The target is a TIGR00725 family protein.

Target sequence: MRKKVVSVIGGHKCSKEVEQLSLKLGKELAKVVDILISGGLSGTMESVCKGFKEGKGVTIGIITSYDKNDANPYVDIVIPTGIGLARNVLVVKSADVVVALPGEAGTLSEIAFCLQFGIPVISLNSWDIQGVIKAKTVDQAVCKVKELLPASPGDNGIKKFKKGQGFYKQGEAG

Starting minibinder sequence: QISMAELVLIIQAAGYDDVFSDYSEKASFDKKTQTLILKNKKGERAEFAFDKKGDLRLKKYDKNGKLKSDKIIAKKQ

Folding the sequences together gives this model.
């Protein structure tokens, strides 16, 4: 049976406020999913990994370089791809649900990948763009993650998005 | 900074893919300003750029350079 996976995306630099938000998000997500995936580097990625490990979850870091030692210290399993920014597709496509933390234009492009692939993406105080699921608190974000997680191996969050909407999130959902 | 390809992906994801059909004569991208300019045969242009608040905007200008619309298509929180 497949493990339930959430990916978290965000900037490799962050304010103290975003650091605390990320830490709390990681800890609360560990209560509802088995695996957290991130880009495995600094900033929000490090803080969310730390929180997830404090919650006794397993972290995977899919990093840009060939050197597994570039991963932050809270990554349990490092995947050193060496493919640079192209690894962002792997981060989002490996997840059942994605949560976006505050970040720059690179975070916006990762959100766009989610939207184009029909992967549910929750914007926790991050970019407001057509199709994201908005959340203002960690508790709201985690509640939405729980709602979107697949119930069985053949079920994915796309079915909840697609009810009345197809791939694009129009109509009654959302 | 993001690439032109990444900006195009964002534009498509935001639901503004029709702008590429409407402004299909020329395209230019300035990597320093992260600005994509599209022009049509009528001399009209569409600009995608991040403003000083960091929001991604779509501005459309008529053939005389007069601003016809200005929309935020992705808002930075």
């Amino acid at each position: 049976m497949r493990k339930k996976v959430v990916s978290v995306i965000g900037g490799h630099k962050c304010s103290k406020e975003v650091e605390q938000l990320s830490l709390k998000l990681g800890k609360e997500l560990a209560k509802v999913v088995d695996i957290l995936i991130s880009g495995g580097l600094s900033g929000t990625m490090e803080s969310v990994c730390k929180g997830f490990k404090e919650g006794k979850g397993v972290t995977i870091g899919i990093i840009t370089s060939y050197d597994k030692n570039d991963a932050n210290p809270y990554v349990d399993i490092v995947i050193p791809t060496g493919i640079g920014l192209a690894r962002n597709v792997l981060v989002v496509k490996s997840a059942d649900v994605v949560v976006a933390l505050p970040g720059e234009a690179g975070t916006l492009s990762e959100i766009a990948f989610c939207l184009q692939f029909g992967i549910p993406v929750i914007s926790l105080n991050s970019w407001d763009i057509q199709g994201v699921i908005k959340a203002k608190t960690v508790d709201q974000a985690v509640c939405k993650v729980k709602e979107l997680l697949p119930a069985s191996p053949g079920d994915n969050g796309i079915k909840k998005f697609k009810k009345g909407q197809g791939f694009y999130k129009q109509g009654e959902a959302g | 900074q993001i690439s032109m390809a990444e900006l195009v992906l964002i534009i498509q994801a935001a639901g503004y893919d029709d702008v590429f059909s409407d402004y299909s004569e020329k395209a230019s991208f300035d990597k320093k300003t992260q600005t994509l300019i599209l022009k049509n045969k009528k001399g009209e242009r569409a600009e995608f750029a991040f403003d000083k608040k960091g929001d991604l905007r779509l501005k459309k200008y008529d053939k005389n350079g007069k601003l016809k619309s200005d929309k935020i298509i992705a808002k930075k929180q």

Every structure and outcome here reflects a computational prediction of the interface, not a laboratory measurement.

## Design 1: I10A/E44K

I10A/E44K is expected to weaken binding severely. In the starting design, I10 on the binder's first helix rests against target L108, S109 and A112. Alanine keeps none of these contacts, and the binder docks differently. Position 44, on strand 3, makes no stable contact with either side chain, so the lost hydrophobic bulk is the likelier cause, though the pair cannot establish that. Neither substitution is kept.

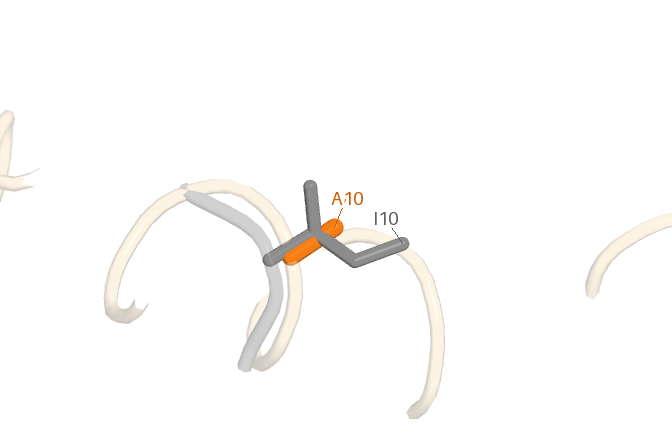
I10A with the old binder laid onto the new pose, old side chain gray and new orange; target residues, blue when shown, are too distant to draw. In every panel, a dashed line is a polar contact in that particular model; a bond that most other predictions lack is treated as absent in the text.

## Design 2: E25V

With E25V introduced, predicted affinity falls. Neither glutamate nor valine at this strand 1 position engages the target, yet binder F50 loses its contact with target L108. The effect may be indirect, perhaps a small shift in the binder's sheet. The starting design stays.

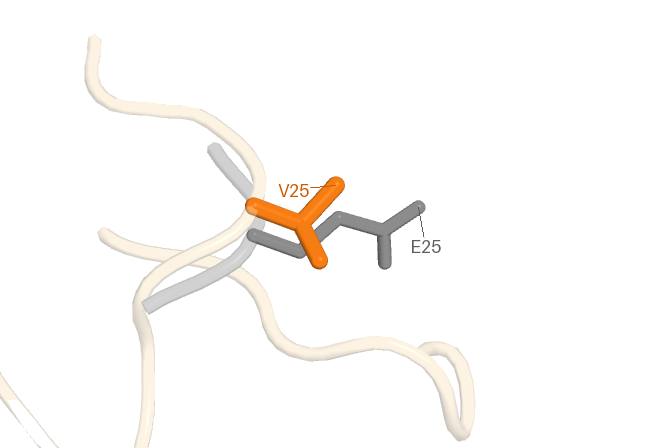
E25V, with no target residue near enough to draw.

## Design 3: E6D/L9N

E6D/L9N is expected to strengthen the complex. Both positions lie on helix 1. The shorter D6 preserves the hydrogen bond and packing that E6 makes with target S109. L9 lies against target A112, F113 and Q116, whereas N9 retains only F113. A small polar residue may suit this spot, but the contacts do not explain the gain, and neither substitution can be credited alone. Both are carried forward.

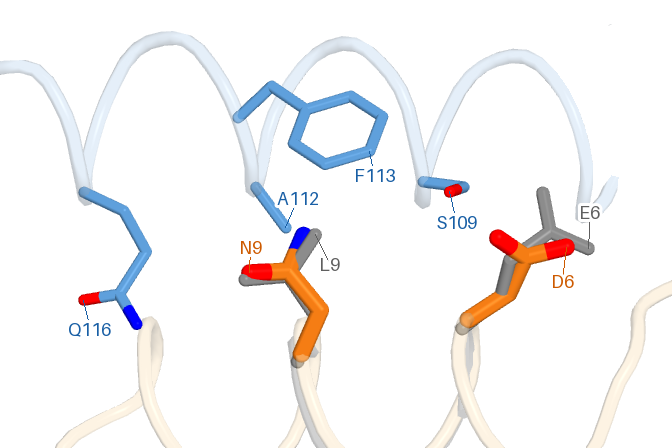
E6D and L9N beside target S109, A112, F113 and Q116.

## Design 4: D55N

D55N is expected to leave binding about as it is. This strand 4 position has no lasting contact with the target as either acid or amide, which probably explains why removing its charge matters little. The substitution is not kept.

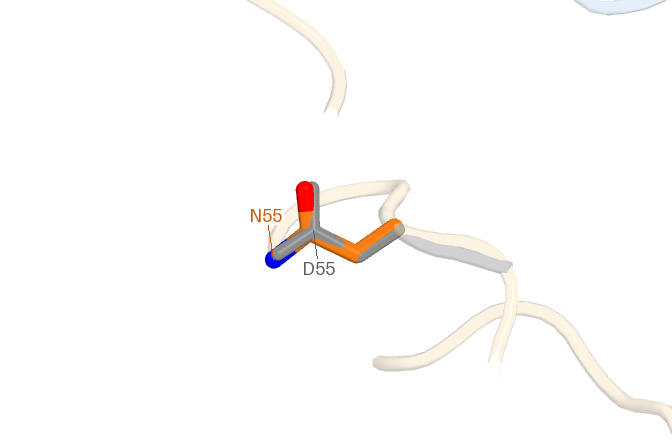
D55N, with no target residue within drawing distance.

## Design 5: Q12E/E25V

With Q12E/E25V introduced, predicted affinity holds roughly steady. On helix 1, Q12 only grazes target Q116, while E12 forms a hydrogen bond with it. Binder position 25 still makes no stable contact. Since E25V alone is unfavorable in the starting design, the new bond might be offsetting a penalty, but this pair cannot show that. E6D/L9N remains the best design so far.

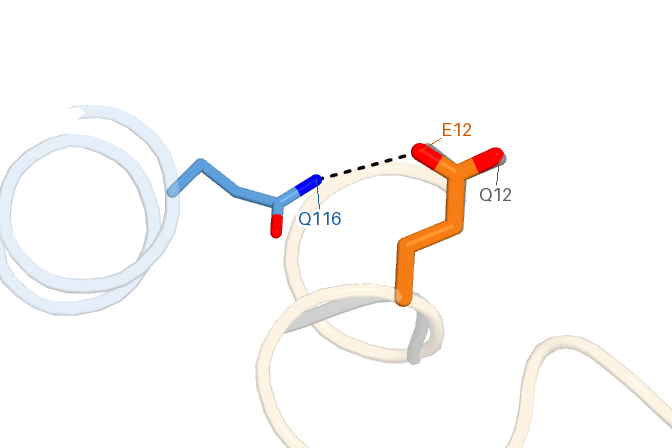
Q12E beside target Q116.

## Design 6: N9Q

N9Q is expected to weaken the complex. Longer by one methylene, glutamine reaches target A112 as well as F113, but binder D6 loses its hydrogen bond to target S109. The extra length may nudge the helix into a less comfortable fit, despite the added contact. N9 is retained.

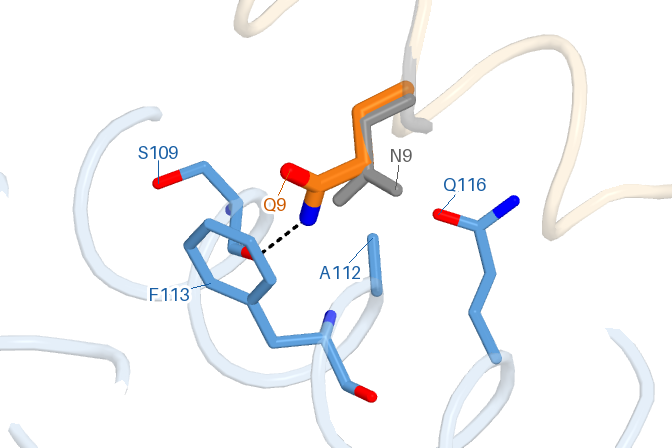
N9Q among target S109, A112, F113 and Q116.

## Design 7: N9F/A74F

N9F/A74F is expected to weaken binding sharply. The binder adopts another pose, with residue 9 meeting target L85 instead of F113. A74, on strand 5, ordinarily nestles against target L108, W127 and I129, but F74 finds no stable partner. A ring may be too large for the space that the methyl group occupies, although either phenylalanine could drive the rearrangement. Both are dropped.

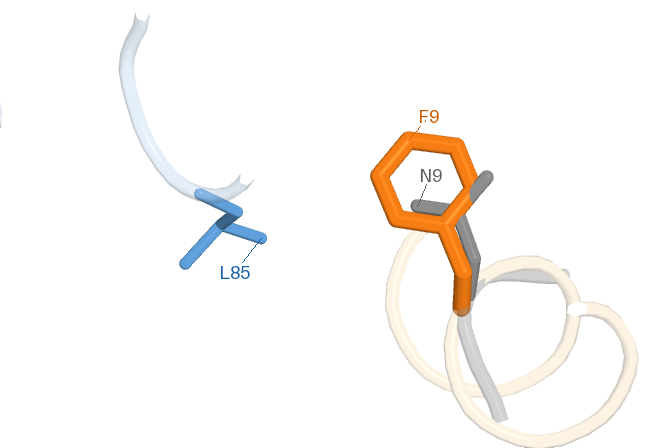
N9F near target L85, with the old binder superposed on the new pose.

## Design 8: I10A/A74S

With I10A/A74S introduced, predicted affinity falls steeply. The pose changes, with binder residue 10 leaving target L108, S109 and A112, and residue 74 leaving target L108, W127 and I129. One substitution removes hydrophobic bulk and the other brings a hydroxyl to a nonpolar surface, so both plausibly loosen the packing around L108. Neither is kept.

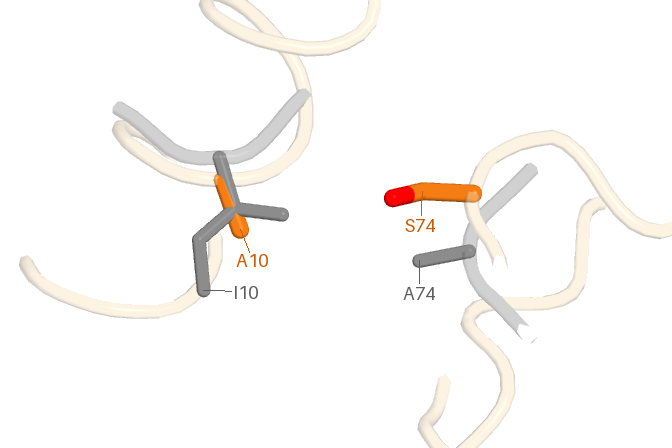
I10A and A74S, with the old binder superposed on the new pose and no target residue close enough to draw.

## Design 9: N9L/I10A

N9L/I10A is expected to weaken the complex greatly. The binder again sits differently. L9 touches target S109 in addition to F113, while A10 has none of isoleucine's contacts. Because leucine at position 9 supports the original pose in the starting design, suspicion falls mainly on I10A, and a hydrophobic neighbor apparently cannot stand in for I10. E6D/L9N is still the best design so far.

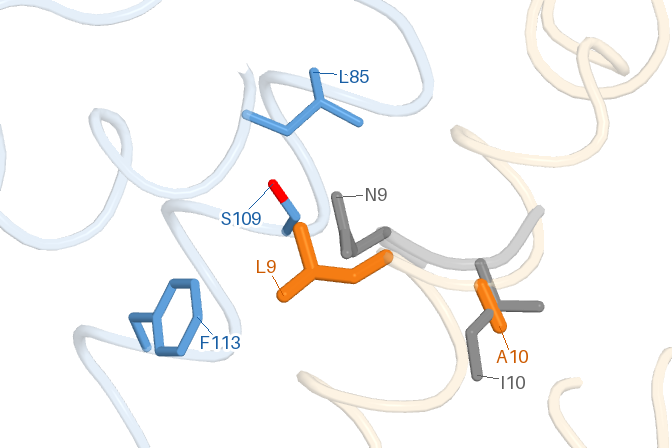
N9L and I10A with target L85, S109 and F113, the old binder laid onto the new pose.

## Design 10: M4K

M4K is expected to improve binding substantially. Neither methionine nor lysine at this helix 1 position makes a stable target contact. Further along the helix, N9 gains a hydrogen bond to target Q116, while D6 loses its bond to target S109. Lysine may suit a solvent-facing site and let the helix settle differently, but this exchange of bonds hardly explains so large a gain. M4K/E6D/L9N becomes the best design so far.

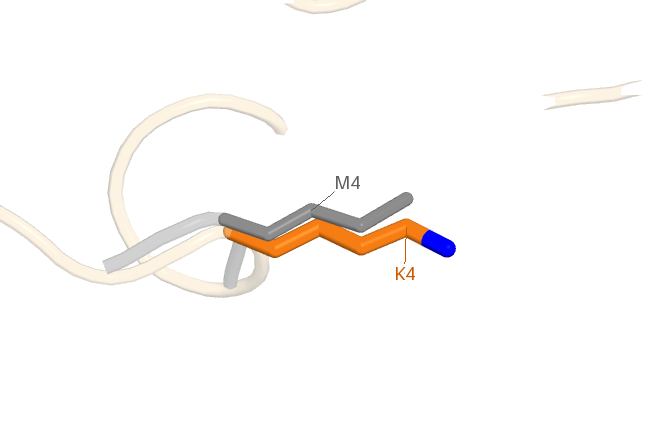
M4K, with no target residue near enough to show.

## Design 11: K75Y/K76A

With K75Y/K76A introduced, predicted affinity drops sharply. In the binder's C-terminal loop, Y75 keeps the main-chain hydrogen bond to target D128 and adds packing against it. A76 still touches target W127 but cannot form lysine's salt bridge with target E104. Binder Q77 also lets go of target N125 and S126, and binder N9 loses its bond to target Q116. The missing charge pair may loosen the tail, though the tyrosine could contribute. Both lysines stay.

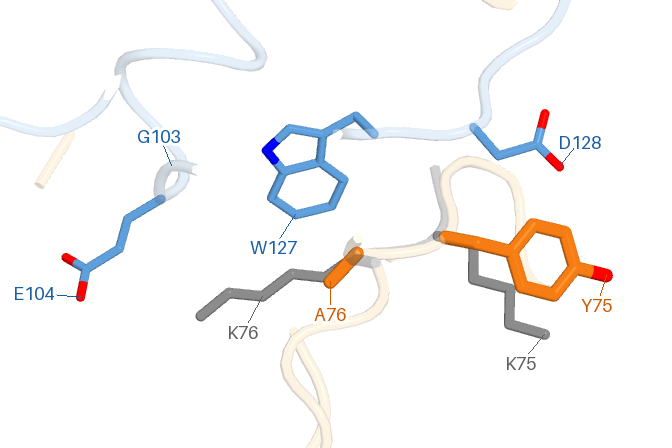
K75Y and K76A beside target G103, E104, W127 and D128.

## Design 12: K76Y

K76Y is expected to weaken the complex. Tyrosine maintains the contact with target W127, but the salt bridge to target E104 disappears. With position 76 changed alone, the result suggests that packing against the tryptophan is insufficient and that the positive charge matters. K76 is retained.

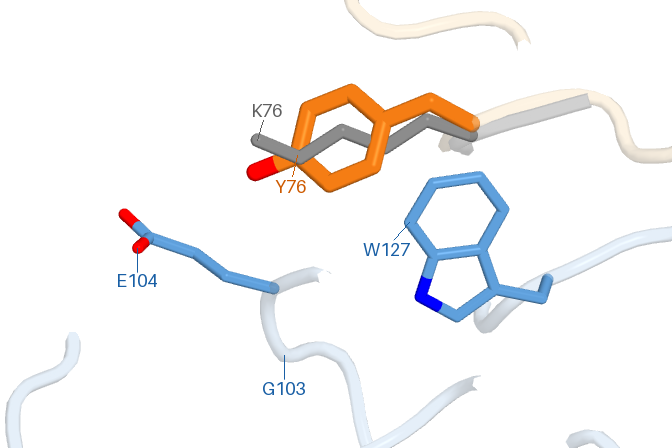
K76Y beside target G103, E104 and W127.

## Design 13: I10S/Q77D

I10S/Q77D is expected to weaken binding drastically. The binder can no longer be placed reliably, so there are no new contacts to interpret. Beforehand, I10 covers target L108, S109 and A112, and the terminal Q77 lies along target N125 and S126. Small, polar serine is probably a poor replacement for isoleucine, although the added charge on the tail may also cost something. Neither substitution goes forward.

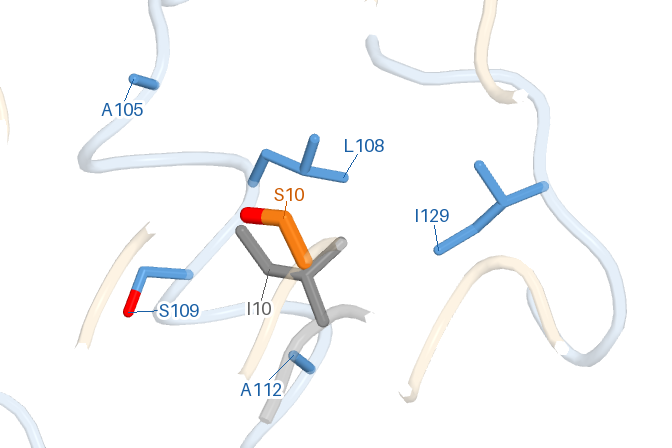
I10S with target A105, L108, S109, A112 and I129.

## Design 14: F50S/A74S

With F50S/A74S introduced, predicted affinity plunges, and no dependable pose emerges. In the best design so far, F50 on strand 3 meets target A105, L108 and W127, while A74 meets target L108, W127 and I129. Serines would probably cover this hydrophobic patch poorly and pay a price for burying their hydroxyls. Their separate effects are unresolved, and both are discarded.

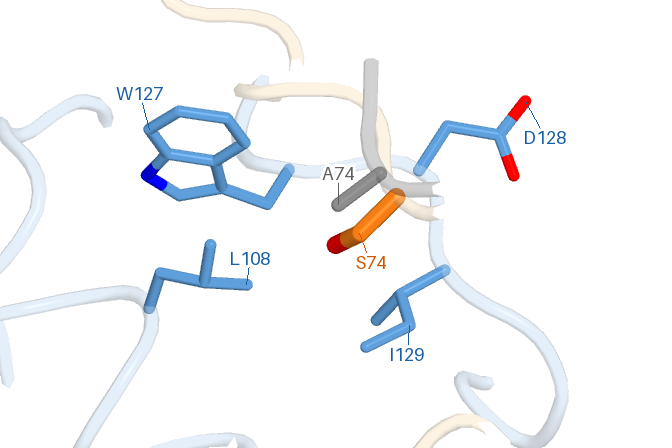
A74S with target L108, W127, D128 and I129, the variant laid onto the earlier design's pose.

## Design 15: D6T

D6T is expected to weaken the complex markedly. Aspartate sits against target S109, whereas threonine only brushes it, and binder F50 loses contact with target A105. Both glutamate and aspartate engage S109 from this position, so the acidic group may matter, or β-branched threonine may disturb the helix. D6 stays.

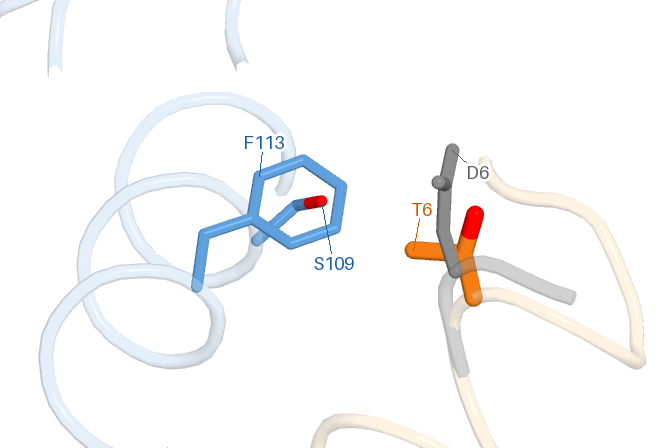
D6T near target S109 and F113.

## Design 16: I10A

I10A alone is expected to weaken binding severely. Without isoleucine to span target L108, S109 and A112, the binder has no trustworthy placement. This isolates the substitution and supports the inference that lost hydrophobic bulk at position 10 contributes to the poor predictions for designs 1, 8, 9 and 13. I10 is retained.

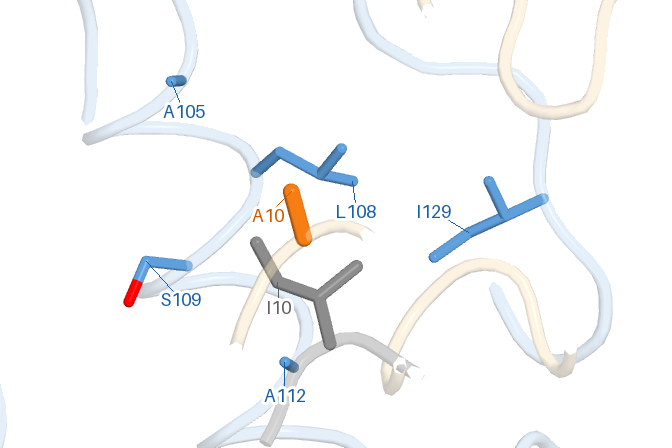
I10A with target A105, L108, S109, A112 and I129.

## What the target asks of a binder

The best design overall is M4K/E6D/L9N, which has a confidently modelled interface and is predicted to bind far better than the start.

Final sequence: QISKADLVNIIQAAGYDDVFSDYSEKASFDKKTQTLILKNKKGERAEFAFDKKGDLRLKKYDKNGKLKSDKIIAKKQ

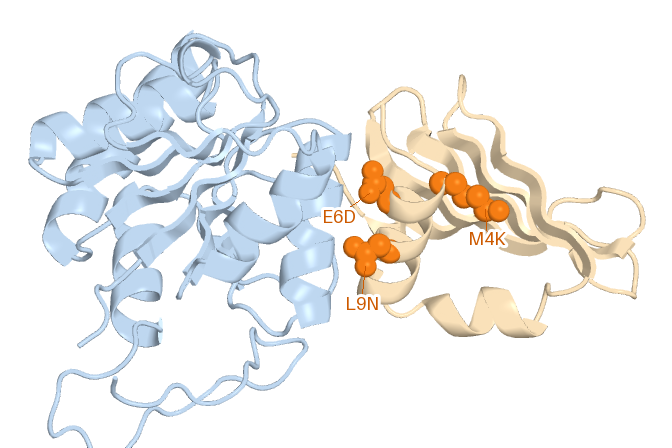
The final complex, target pale blue and binder pale orange, with the M4K, E6D and L9N side chains as orange spheres.

The predictions favor a binder that covers the largely nonpolar surface formed by target A105, L108, A112, W127 and I129. The clearest need is a substantial hydrophobic side chain at binder position 10, here isoleucine. An aromatic F50 and a small A74 complete that packing, although the evidence for them comes from paired substitutions. Binder I2, A13 and A14 also touch the target but are never varied.

Around this core, the predictions favor short polar side chains on the helix: D6 against target S109, and N9 against target F113 with a hydrogen bond to Q116. In the tail, they favor a positive K76 opposite target E104, while the backbone of residue 75 bonds to target D128 with either side chain tried. Outside the contact surface, lysine is strongly preferred to methionine at binder position 4, for reasons that remain unclear.

The predictions disfavor shrinking binder I10, lengthening N9 to glutamine, placing threonine at position 6 and removing the charge at 76. With less certainty, they also disfavor serine at 50 or 74, a bulky ring at 74 and valine at 25.